# Designing a minibinder around an exposed methionine

A methionine lies exposed on the strands of an AIR9-like A9 domain-containing protein from fabids, with a tyrosine, charged side chains and a polar loop nearby. Our 92-residue minibinder lays its own strands across this site.

Target sequence: MKKLLLFLKGPGIENFQIIGDAIPGNKLLGCGYPVRGTSLCMFQWVRHLQDGTRQYIEGATNPEYIVTADDVDKIIAVECIPMDDQGRQGDIVRLFANDQSKIKCGTRPISQENDKKSVGKDNLDKKTN

Starting binder: ELTFKVRLGDGGEVRSDPYSVESRELEEDTWLVRISGPLKSEEDADEELREYKRLGREAVEELRRDEPSVRLLNMEAAVFGDTVYVYLRVRR

That methionine is target Met42, initially touched by binder Leu32, Asn74, Glu76 and Tyr87. Each candidate changes the binder and is compared with the parent, the best design so far. All structures and binding outcomes here are computed, not measured.

## The polar loop and the central strands

After Phe80Glu, how well does this binder bind?

Prediction: Probably better than before. Binder Phe80 rests against target loop residues Asp84 and Asp85. Glutamate touches only Asp85, bringing like charges together, and binder Tyr87 loses a hydrogen bond to the target Gly87 backbone. These contacts do not explain the gain, but the candidate becomes the parent.

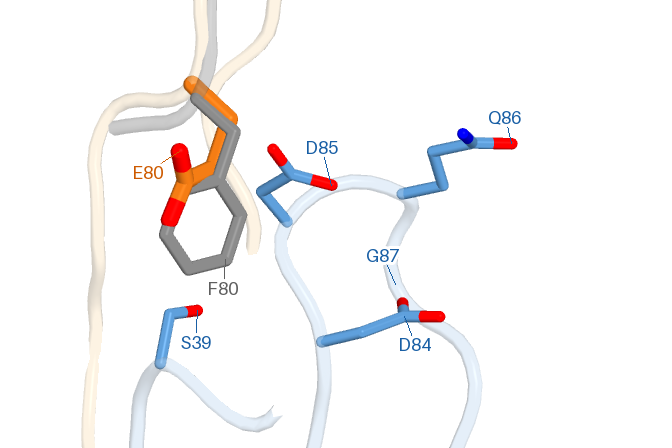
Phe80Glu beside target Asp84 and Asp85, with the old side chain gray, the new one orange and target residues blue. Throughout, dashed lines are the polar contacts of just the one model drawn; only those that persist from model to model count as bonds in the text.

What happens to binding with Tyr85Arg?

Prediction: It likely goes down, so the parent stays. Binder Tyr85 lies against target Gln86 and Gly87 and hydrogen-bonds to the Gln86 backbone. Arginine keeps only the Gly87 contact, suggesting that it covers the loop less well than the flat ring.

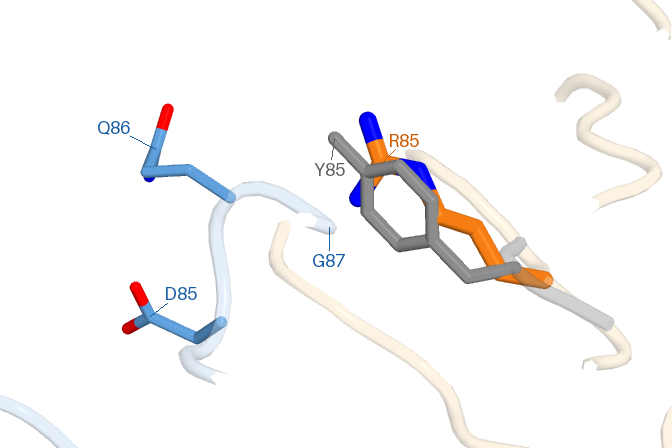
Tyr85Arg near target Gln86 and Gly87.

Should we expect Asn74Gln to bind less well than the parent?

Prediction: Yes, much less well. Binder Asn74 nestles against target Met42 and Thr61 and hydrogen-bonds to the Phe43 backbone. Glutamine's extra carbon may push the amide out of position, though this candidate has no reliable bound structure to inspect.

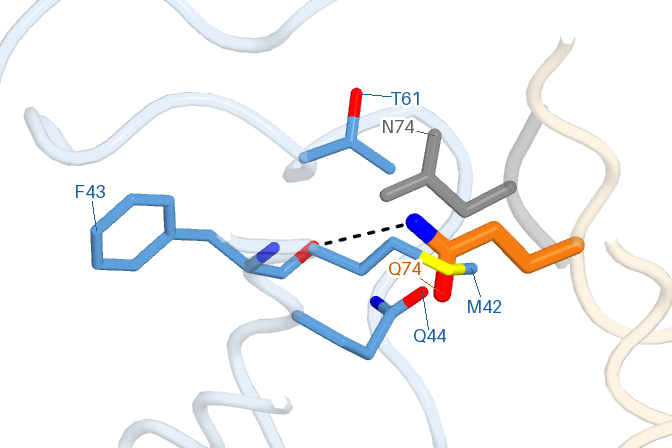
Asn74Gln among target Met42, Phe43 and Thr61.

Would Arg24Gln + Glu28Asp + Glu80Asp be preferred over the parent?

Prediction: No, the parent should bind far better. There, binder Arg24 grazes target Gln89, binder Glu28 forms a salt bridge with target Arg54, and binder Glu80 meets target Asp85. Shorter side chains may fail to reach, but the candidate's placement is uncertain and no single change can be blamed.

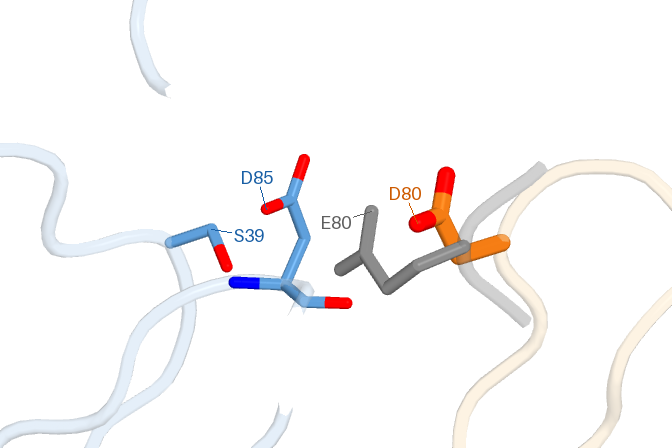
Glu80Asp near target Ser39 and Asp85.

After Leu73Tyr + Asn74Ile + Arg89Pro, how well does the binder bind?

Prediction: Probably far less well, with no dependable docking. In the parent, Leu73 touches target Tyr56, while Arg89 pairs with target Glu79 and leans on Ile81. Isoleucine cannot make Asn74's side-chain hydrogen bond, and proline removes a charge and tends to disrupt strands. Any of the changes could contribute.

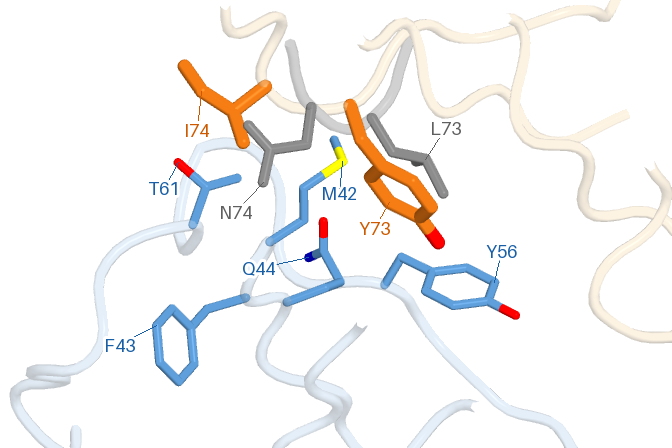
Asn74Ile + Leu73Tyr, laid onto the earlier design's pose, near target Met42, Phe43, Tyr56 and Thr61.

What happens to binding with Thr30Asn + Glu76Met + Tyr85Arg?

Prediction: It likely goes up, making this the new parent. Binder Asn30 hydrogen-bonds to target Tyr56, which threonine only touched. Binder Met76 keeps the contact with target Met42 and adds Leu40, plausibly suiting this greasy patch better than a charged glutamate. Binder Arg85 covers target Gln86 and Gly87 without tyrosine's hydrogen bond. Tyr85Arg alone was unfavorable, so the gain belongs to the combination.

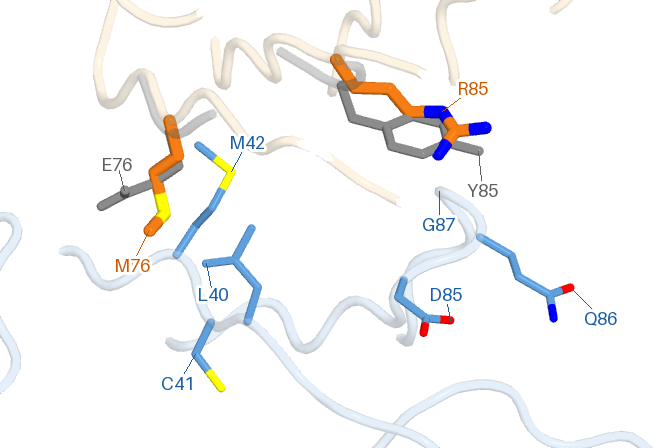
Tyr85Arg + Glu76Met with target Leu40, Met42, Gln86 and Gly87.

## Along the binder's fifth and third strands

Should we expect Arg85Gln to weaken binding?

Prediction: Yes, weaker binding is anticipated. The shorter glutamine gives up arginine's contact with target Gln86 and Gly87, and binder Arg34 also stops packing against Gly87. Reaching this loop seems to matter.

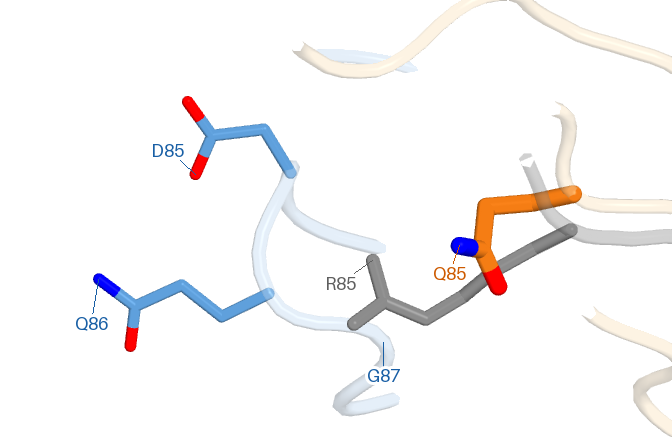
Arg85Gln beside target Asp85, Gln86 and Gly87.

Would Leu88Lys be preferred for engaging the target?

Prediction: No, the parent likely binds better. Binder Leu88 has no lasting target contact. Lysine only brushes target Met42, while binder Arg85 slips off target Gly87. The cost may be indirect, perhaps from a charge unsettling the binder's own packing.

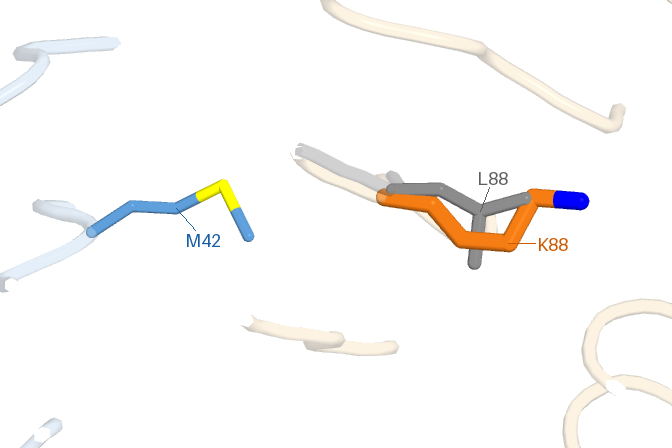
Leu88Lys near target Met42.

After Arg89Gln, how well does the binder hold on?

Prediction: Probably far less well. Binder Arg89 supplies a salt bridge to target Glu79 and packing against Ile81. Neutral, shorter glutamine may not reach these partners, although no trustworthy complex emerges to confirm that.

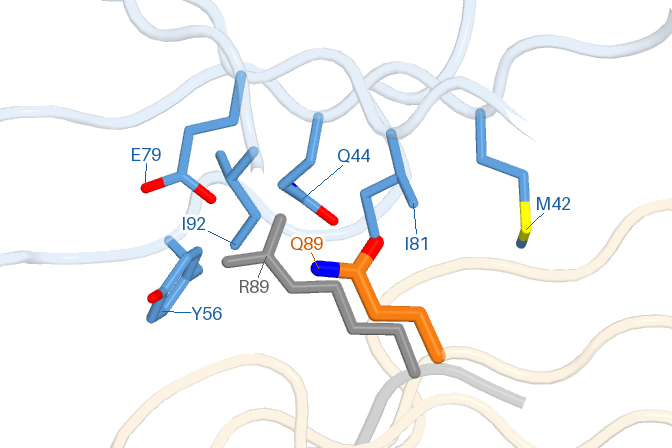
Arg89Gln near target Glu79 and Ile81.

What does Arg34Lys do to binding?

Prediction: Binding likely goes up, and the change is carried forward. Binder Lys34 keeps arginine's hydrogen bond to the target Gly87 backbone and trades packing there for a hydrogen bond to target Gln89. Its compact charged tip may fit better between these acceptors.

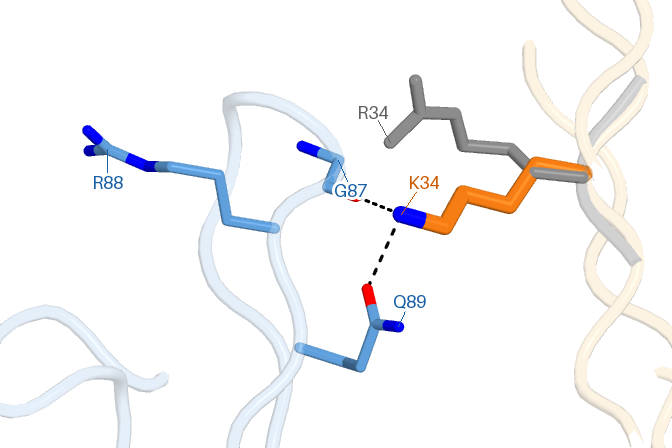
Arg34Lys beside target Gly87, Arg88 and Gln89.

## The rim of the site and beyond

Would we expect Leu49Lys to bind less well than the parent?

Prediction: No, comparable binding is anticipated. Position 49 sits in a binder helix, where neither side chain steadily touches the target. The parent keeps leucine.

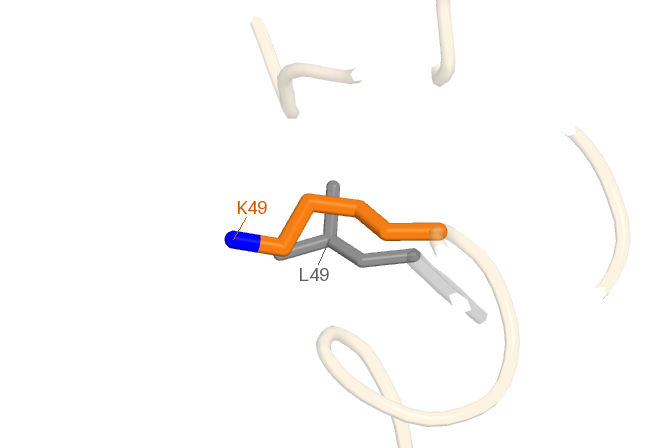
Leu49Lys, with no target residue close enough to draw.

Would Glu27Gln + Glu80Tyr + Leu88Phe be preferred over the parent?

Prediction: No, the parent should bind far better. Binder Glu27 forms salt bridges with target Arg54 and Arg94. Glutamine still touches target Ile92 but replaces the bridges with just a hydrogen bond to Arg94. Binder Tyr80 still meets target Asp85, and binder Phe88 skims target Met42, as leucine now does. Lost charge pairing is a plausible cause, but is not isolated.

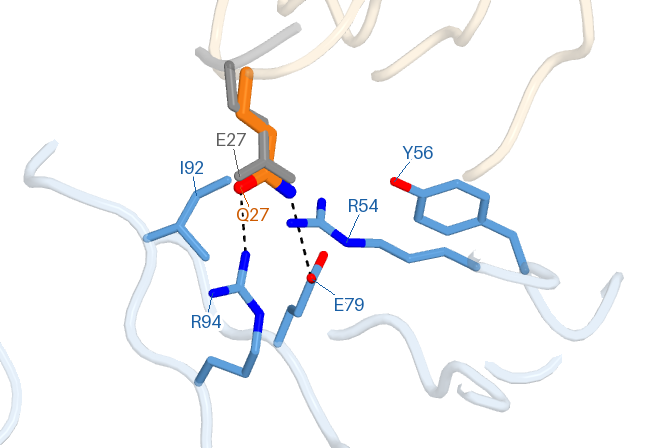
Glu27Gln among target Arg54, Ile92 and Arg94.

After Arg7Glu + Arg85Lys + Leu88Val, how well does the binder bind?

Prediction: Probably less well. Binder Lys85 exchanges packing against target Gly87 for a hydrogen bond to the Gln86 backbone. Binder Val88 loses the faint touch on target Met42, and position 7 stays out of contact. Their effects cannot be separated here.

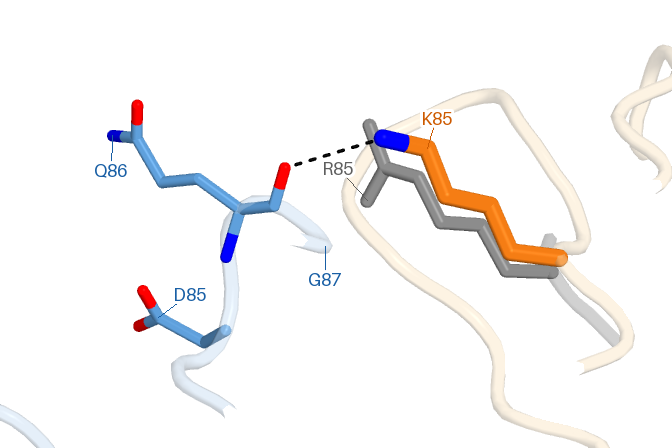
Arg85Lys beside target Gln86 and Gly87.

What happens to binding with Arg7Glu alone?

Prediction: It likely stays put, and the parent stands. This binder loop position has no stable target contact with either charge. That points to Arg85Lys, Leu88Val or both as the source of the previous loss.

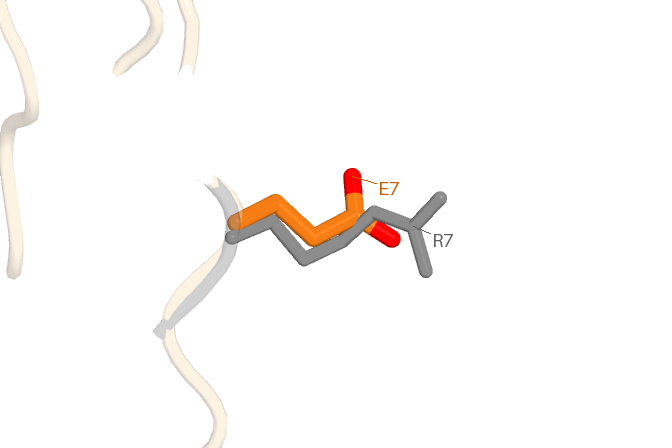
Arg7Glu, with no target residue near enough to show.

## Around target Met42

Should we anticipate weaker binding from Asn74Tyr?

Prediction: Yes, much weaker. Binder Tyr74 touches target Met42, Gln44 and Tyr56 and hydrogen-bonds to Glu79, but abandons Thr61 and the Phe43 backbone. Binder Asn30 also loses its bond to target Tyr56, and binder Tyr87 leaves target Leu40. The bulky ring appears to win its contacts at the expense of the surrounding fit.

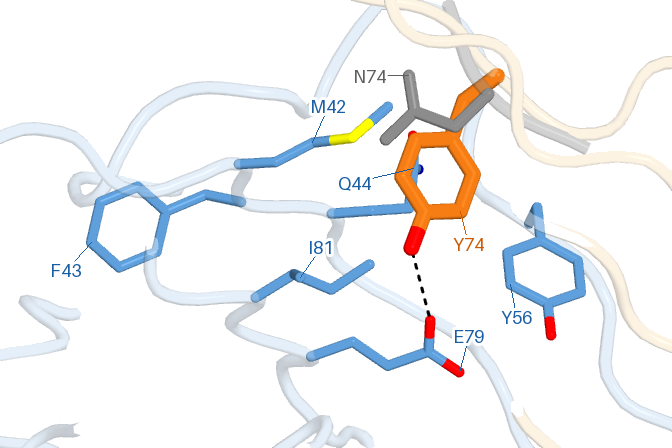
Asn74Tyr, with the old binder laid onto the new pose, near target Met42, Phe43, Tyr56 and Glu79.

Would Ala78Pro be the better choice for engaging the target?

Prediction: No, the parent likely binds better. Proline presses against target Leu40, which binder Ala78 hardly reaches, but binder Tyr87 loses contact with target Leu40 and Gly87. Lacking a backbone amide hydrogen, proline may distort the binder's fourth strand.

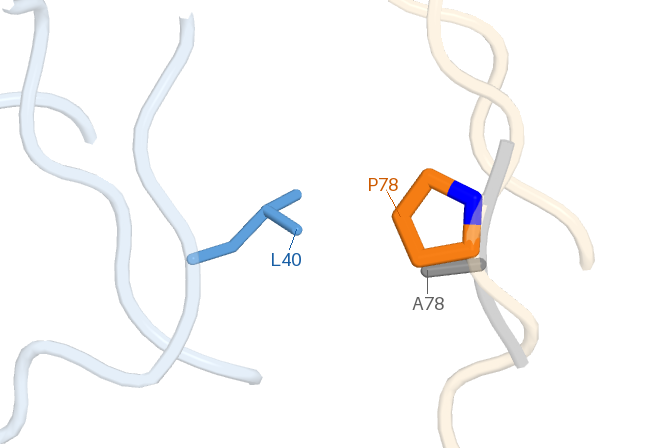
Ala78Pro beside target Leu40.

After Arg89Tyr, how well does the binder bind?

Prediction: Probably about as well as before, so arginine stays. Binder Tyr89 replaces the salt bridge to target Glu79 with a hydrogen bond, keeps Ile81 and adds Gln44. Given glutamine's result, reach and a hydrogen-bond donor seem more important here than charge.

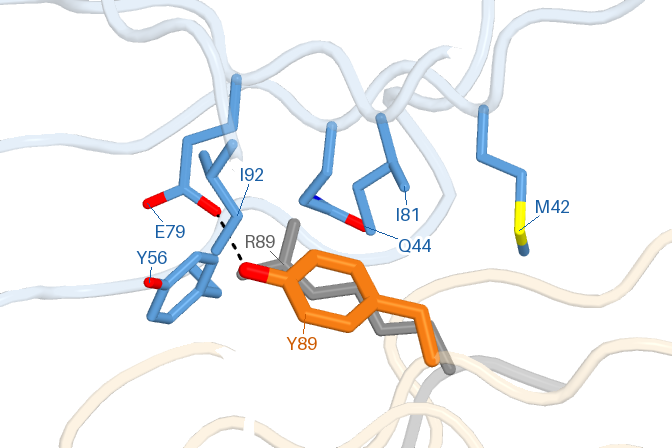
Arg89Tyr with target Gln44, Glu79 and Ile81.

## The whole interface

The best design carries Thr30Asn + Arg34Lys + Glu76Met + Phe80Glu + Tyr85Arg and is predicted to bind far better than the start.

Final binder: ELTFKVRLGDGGEVRSDPYSVESRELEEDNWLVKISGPLKSEEDADEELREYKRLGREAVEELRRDEPSVRLLNMMAAVEGDTVRVYLRVRR

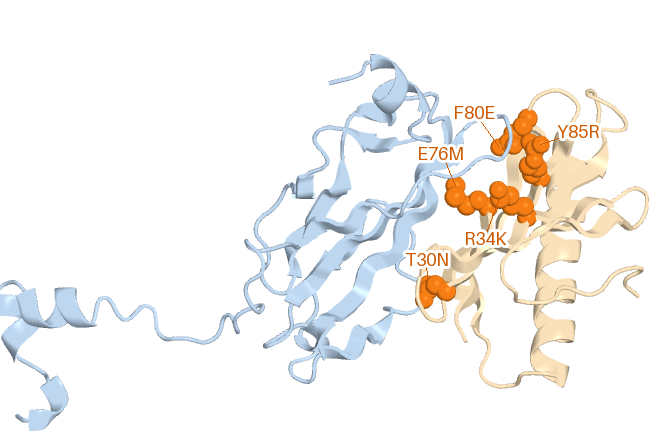
The final complex, with the target pale blue, the binder pale orange and changed side chains as orange spheres.

At the center, the predictions favor a compact Asn74 that bonds to the target Phe43 backbone, with binder Met76 and Tyr87 covering target Leu40 and Met42. Binder position 89 suits a long donor, arginine or tyrosine, that reaches target Glu79 and Ile81. Nearby, they favor an acidic Glu27 facing target Arg54 and Arg94, and Asn30 bonding to target Tyr56, though binder positions 27, 30 and 76 change only in combinations.

At the target's polar loop, the predictions favor binder Lys34, Glu80 for unclear reasons, and a side chain at 85 that lies against the loop, where single changes put tyrosine above arginine and arginine above glutamine. They disfavor larger residues at binder position 74, glutamine at 89, lysine at 88 and proline in the contacting strands.